Designing a minibinder against a Brachyspira hyodysenteriae epimerase

The surface that the binder covers consists mostly of beta strands, with a few loop residues, and it mixes nonpolar side chains with polar and charged ones. It belongs to our target, a dTDP-4-dehydrorhamnose 3,5-epimerase family protein from Brachyspira hyodysenteriae.

Target sequence: MDFEVKQSNMSYSAKRNIKRYALSDCSLCRNKSCKMYKGKVFDAIADIRKDSPTFGQHFTVELSEENGKMIYIPPYVAHGIETLEDHSMICYFVGASFVPNAYGYLRWNDPFFNIDWPIKDNLIMSEKDKSIPDFEY

Starting binder, 64 residues: DDADYEELFRVEVKAEKNEALGPYVLAAELGVDLEKRDMADLRMRLRIDEDNNAVVVLRERKPR

Computed backbone of the complex, before any changes:
Amino acid sequence: MDFEVKQSNMSYSAKRNIKRYALSDCSLCRNKSCKMYKGKVFDAIADIRKDSPTFGQHFTVELSEENGKMIYIPPYVAHGIETLEDHSMICYFVGASFVPNAYGYLRWNDPFFNIDWPIKDNLIMSEKDKSIPDFEY
Amino acid sequence: DDADYEELFRVEVKAEKNEALGPYVLAAELGVDLEKRDMADLRMRLRIDEDNNAVVVLRERKPR
Repeated sequence: MDFEVKQSNMSYSAKRNIKRYALSDCSLCRNKSCKMYKGKVFDAIADIRKDSPTFGQHFTVELSEENGKMIYIPPYVAHGIETLEDHSMICYFVGASFVPNAYGYLRWNDPFFNIDWPIKDNLIMSEKDKSIPDFEY
Repeated sequence: DDADYEELFRVEVKAEKNEALGPYVLAAELGVDLEKRDMADLRMRLRIDEDNNAVVVLRERKPR
């Protein structure tokens, strides 16, 4: 595998002592790598492609400043994070790969995928992410 | 262009592959202070061989 980054960004998740939490579909569009500069996140990916041999599967990992972990995410999976510490800073390294029509949405608490997020109360997420319907098979 | 960039950091580590879904996880300190750098000037390359040996290279755009 050879991944060359075309864009690098820093994302701040806690400007006001608020835990941020979202699962969104944008990871299906491009490959990326995520690493924590400060703080901690719970990183989750899921295969929502109905014709995939791994459809319905998910993978999770904690990324933190302390454990130094980085994840490379292929372009065909849904990606979401839950921020576990205030003032977290997430380094995103994004490739130029684009997968047309690989669009999809998955709500954080979808009962089929059943991702075991560490924090389930008092979540902060966009209205778009809250309103994603149950995944249709 | 590679000629416009200088290598800041390089590390070789073992990666773990999720064989079903295809993500890789590796633990590497980047060895640079990112607070003092413009992320727009940074590029990374990640190469992983068939034995999951990973090379992470961080490069920075040269000043003009």

All structures and outcomes here are computed predictions, not laboratory measurements. At the start, the binder's second strand pairs with the target strand carrying M70 and Y72, its third strand runs along the target's N-terminal segment, and the loop between the two reaches target M10, K35, Y37 and K38. Each round changes the working design, meaning the best binder so far, and is judged against it. Changes always refer to binder residues.

Round 1. For the D33E+M39I variant, the interface with the target is predicted to bind far worse. Both positions lie in the connecting loop, where binder D33 hydrogen-bonds to target Y37 and binder M39 rests against target S8, N9 and M10. A longer acid could misplace the hydrogen bond, and branched isoleucine may fit poorly where flexible methionine lay. The variant cannot be placed reliably on the target, however, so these are guesses, and neither change can be blamed alone.

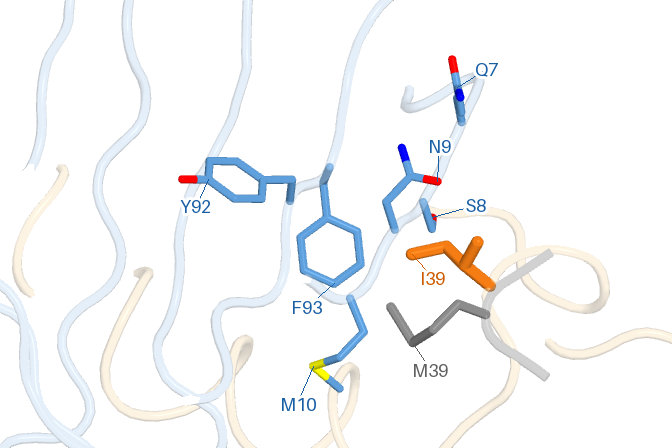
M39I overlaid on the earlier pose near target S8, N9, M10 and F93, with the old side chain in gray, the new one in orange and target residues in blue. Throughout, dashed lines are the polar contacts of just the one model drawn; the description keeps to bonds found in a majority of the models.

Round 2. The P23V+L26P variant's predicted affinity for the target decreases sharply. In the second strand, binder P23 touches target I45, F59, I71 and P74, while binder L26 meets target M70 through both its side chain and a backbone hydrogen bond. No trustworthy arrangement emerges for the variant. Proline lacks the amide hydrogen used in strand pairing, which makes L26P the natural suspect, though this pair cannot establish that.

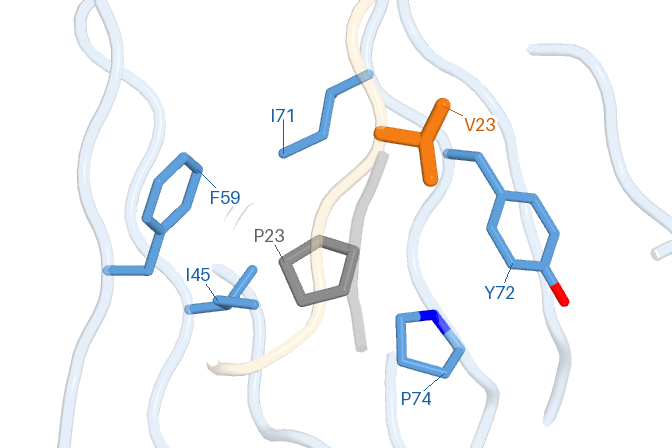
P23V overlaid on the earlier pose, with target I45, F59, I71 and P74.

Round 3. Assuming the binder acquires R43H+M44P, the complex is expected to be much less stable. In the third strand, binder R43 lies against target K6. Binder M44 sits among target F3, V5, M70 and F93, and its backbone bonds to that of V5. Proline could spoil both the pairing and the nonpolar packing, but the variant's position is uncertain and the histidine may contribute too.

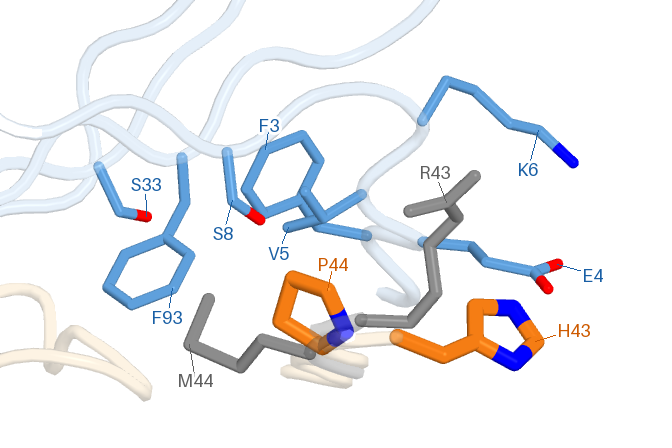
R43H+M44P overlaid on the earlier pose, with target F3, V5, K6 and F93.

Round 4. I'd call A20T+M44Y a heavy loser for predicted binding to the target. Binder A20, in a loop, only grazes target T54 and Q57, whereas binder M44 occupies the nonpolar cluster just described. A rigid tyrosine ring with a polar tip may be too much for that space. With two changes and no dependable model of the complex, this remains an inference.

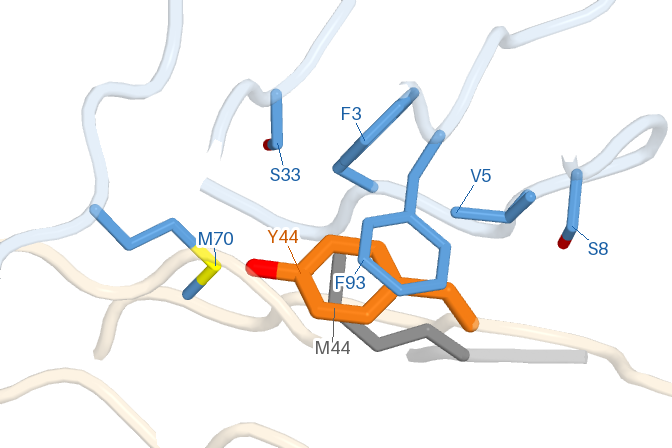
M44Y overlaid on the earlier pose, with target F3, V5, M70 and F93.

Round 5. For the L26P variant, the modelled interface binds far worse. The leucine's packing and backbone bond with target M70 give way to a complex with no well-defined arrangement. This time the proline stands alone, so it is enough to account for a loss like that in round 2. The likely lesson is that this position needs a backbone able to pair with the target's strand.

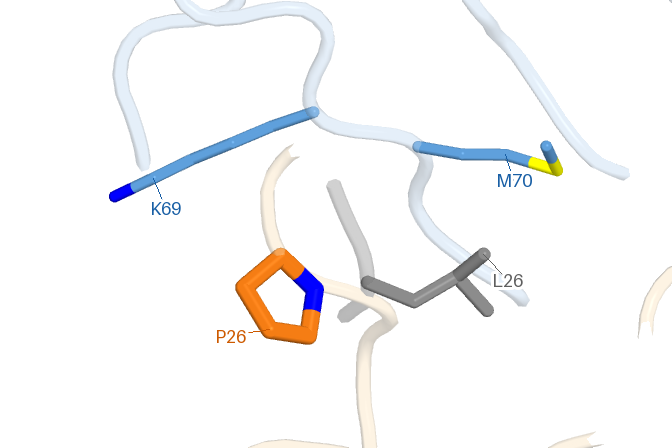
L26P beside target K69 and M70.

Round 6. The P23Y+L46E variant's computed affinity decreases. Binder Y23 keeps the proline's contacts with target I45 and F59 but loses I71 and P74. In the third strand, binder E46 retains the packing and backbone bond with target F3, gives up target M1 and Y72, and instead touches M70 and hydrogen-bonds to S33. Other contacts shift too, and binder N18 leaves target F59. Placing a charge among nonpolar groups may cost more than a hydrogen bond repays, but either change could be responsible.

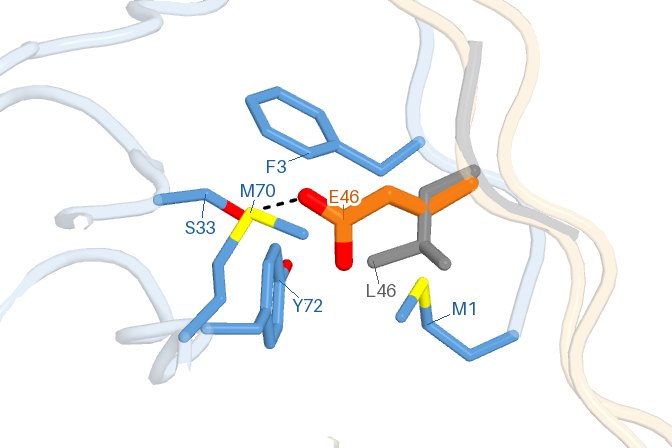
L46E among target M1, F3, S33, M70 and Y72.

Round 7. Assuming the binder acquires N18Y, the predicted complex will be far less stable. Binder N18, in the first strand, leans on target F59. An aromatic ring might seem a good partner for phenylalanine, yet the variant finds no reliable placement. Crowding is possible, but the contacts do not explain so large a loss. The starting binder remains the working design.

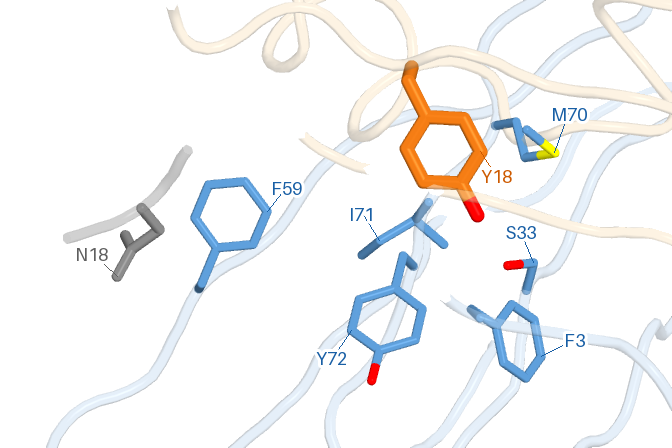
N18Y overlaid on the earlier pose, with target residues including F59, M70, I71 and Y72.

Round 8. I'd call L26M a winner for predicted binding. Like the leucine, binder M26 presses against target M70 and keeps the backbone hydrogen bond with it. Since the partners are unchanged, they do not explain the gain. Perhaps the unbranched, flexible side chain settles more comfortably against the target's methionine. L26M enters the working design.

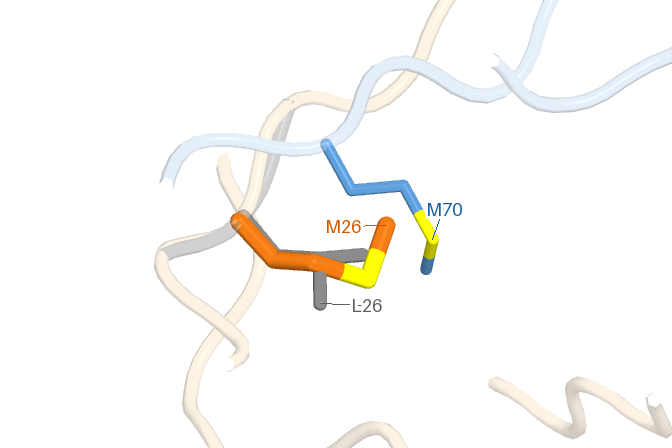
L26M beside target M70.

Round 9. For the P23V+A28F variant, the interface is predicted to bind better. Valine suits a strand, and binder V23 holds target I45, F59 and I71 while releasing P74. In the loop, binder F28 preserves the alanine's backbone hydrogen bonds to target K35 and G68 and adds packing against K35 and M70. Elsewhere, binder A27 meets target K69 and binder L34 gains a backbone hydrogen bond to target Y37, while binder L21 loses target I45, T54 and Q57. The ring's extra nonpolar contact plausibly helps, but the credit cannot be divided. Both changes join L26M in the working design.

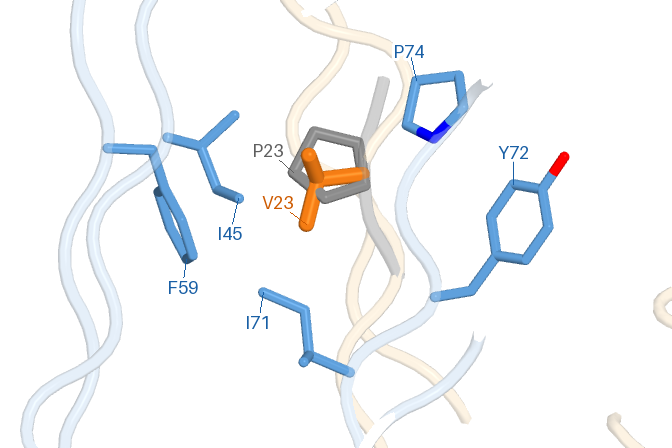
P23V with target I45, F59, I71, Y72 and P74.

Round 10. The M26Y+L42H variant's predicted affinity decreases. Binder Y26 keeps both kinds of contact with target M70 and adds a hydrogen bond to target S33. In the third strand, binder H42 retains the leucine's backbone hydrogen bond to target S8. Further contacts appear, including binder M39 with target F93, so lost contacts cannot explain the result. A bulkier ring at 26 or a more polar residue at 42 might carry a hidden cost, and neither is kept.

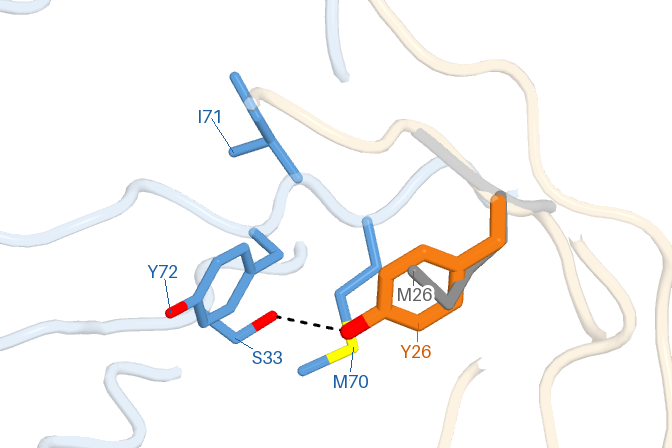
M26Y with target S33, M70, I71 and Y72.

Round 11. Assuming the binder acquires R47E, the complex is expected to be about as stable as before. Binder R47, in the third strand, lies against target D2 and forms a salt bridge with it. Glutamate replaces that attraction with neighboring negative charges. Water may screen this pair enough that it matters little. With no gain, the working design keeps its arginine.

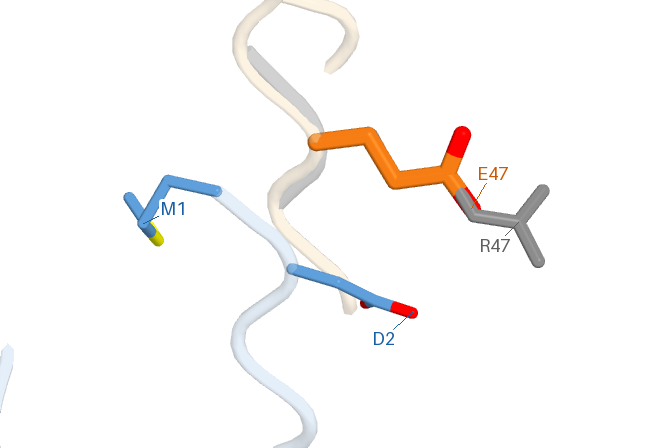
R47E beside target M1 and D2.

Round 12. I'd call M44L neutral for predicted binding. Leucine reproduces the methionine's contacts with target F3, V5, M70 and F93, along with the backbone bond to V5, and binder V56 picks up target M70. Set beside rounds 3 and 4, this suggests that the site accepts a medium-sized nonpolar residue that leaves strand pairing intact. The change is not carried forward.

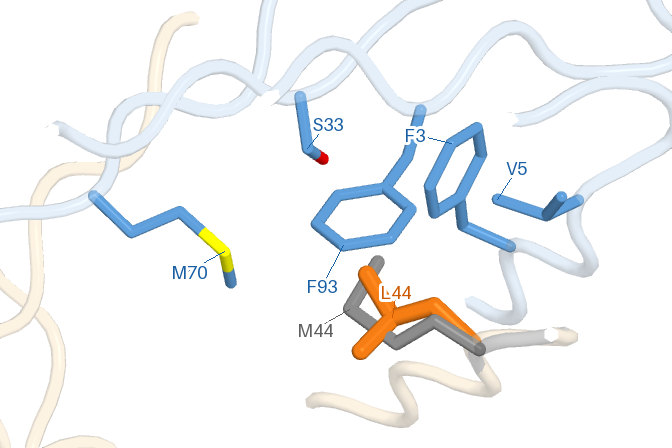
M44L among target F3, V5, M70 and F93.

Round 13. For the R10S variant, the modelled interface binds much as before. Neither arginine nor serine at this first-strand position makes lasting contact with the target, which probably explains why removing a long, charged side chain has so little effect. The working design stays as it is.

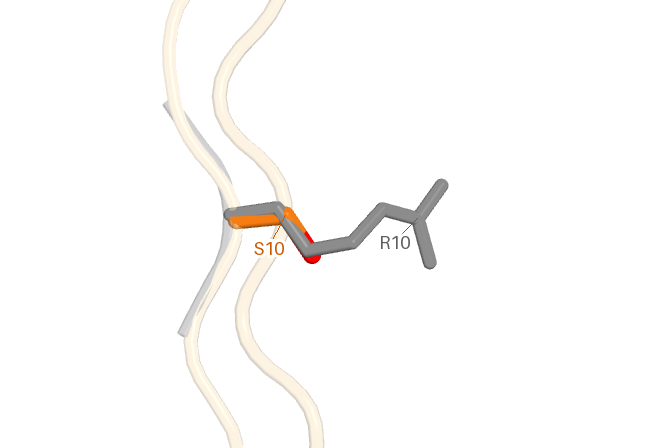
R10S, with no target residue near enough to be drawn.

Round 14. The M44L+R64Q variant's computed affinity is essentially maintained. Binder L44 again keeps the methionine's partners, and the binder's last residue has no persistent target contact as either arginine or glutamine. Binder L21 gains target Q57 and binder L46 gains target M70, while binder L58 loses target F93. These shifts bring no evident net benefit, and neither change is adopted.

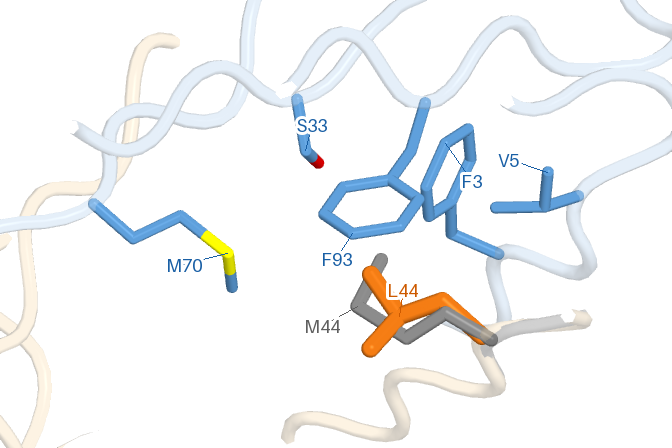
M44L with target F3, V5, S33, M70 and F93.

Round 15. Assuming the binder acquires E29P, the predicted complex will be roughly as stable as before. This loop position does not steadily engage the target with either residue. Compare round 5: proline seems acceptable here because there is no backbone pairing with the target to interrupt. The working design retains E29.

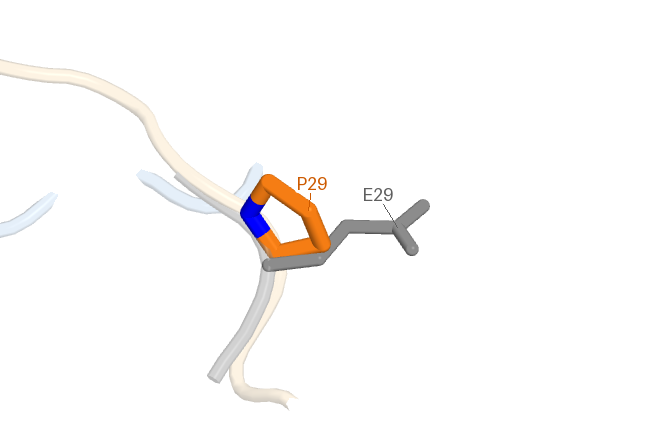
E29P, with no target residue within drawing distance.

Round 16. I'd call A3P+M44L neutral for modelled binding. Binder position 3, in the N-terminal loop, makes no sustained target contact before or after. Leucine at 44 once more preserves the nonpolar contacts and the backbone bond to target V5, and binder L46 and V56 both gain target M70. Both changes appear tolerated, but neither is taken up.

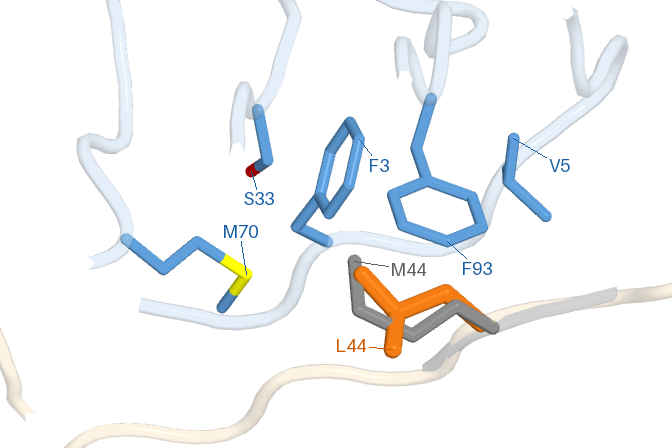
M44L shown against target F3, V5, M70 and F93.

Round 17. For the G31D variant, the interface is predicted to bind about the same. Neither glycine nor aspartate at this loop position has a regular partner on the target. Binder D33 loses its hydrogen bond to target Y37, while binder V56 gains target M70. That hydrogen bond may therefore be dispensable, or its loss may be offset. The change is left out.

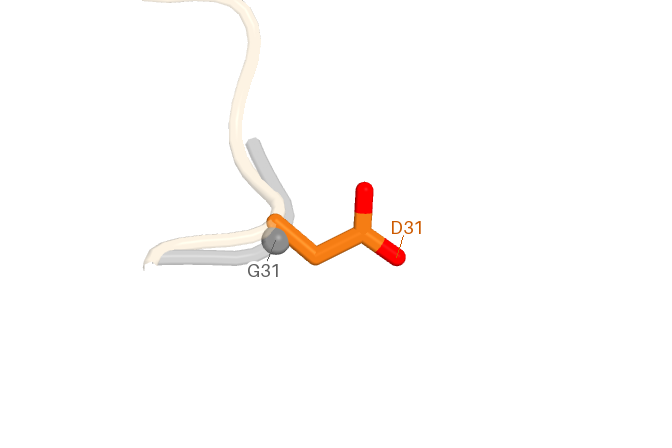
G31D, with no target residue close enough to appear.

The best design overall is the one from round 9, which carries P23V+L26M+A28F. It is predicted to bind better than the starting binder, and its interface is modelled with confidence.

Final binder: DDADYEELFRVEVKAEKNEALGVYVMAFELGVDLEKRDMADLRMRLRIDEDNNAVVVLRERKPR

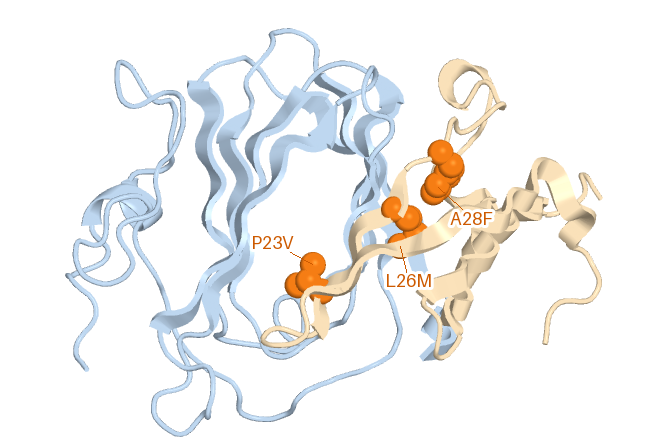
The whole final complex, with the target in pale blue, the binder in pale orange and the side chains changed by P23V+L26M+A28F as orange spheres.

What does this target want from a binder? The predictions favor two strands that pair with its backbone: binder Y24 and M26 with target Y72 and M70, and binder M44, L46 and I48 with target V5, F3 and M1. Their side chains supply much of the nonpolar packing. Methionine is the favored residue among those tried at binder position 26, and methionine and leucine serve about equally at 44. Valine at 23, facing target I45, F59 and I71, and phenylalanine at 28, against target K35 and M70, are favored as a pair. The charge at binder position 47 seems to matter little, and positions 3, 10, 29, 31 and 64 tolerate the changes tried.

The predictions argue most directly against proline at binder position 26 and tyrosine at 18. On the weaker evidence of paired changes, they also discourage proline or tyrosine at 44, D33E+M39I, P23Y+L46E and M26Y+L42H. Overall, they favor keeping the paired backbones intact and covering the target's nonpolar patches with nonpolar side chains of fitting size.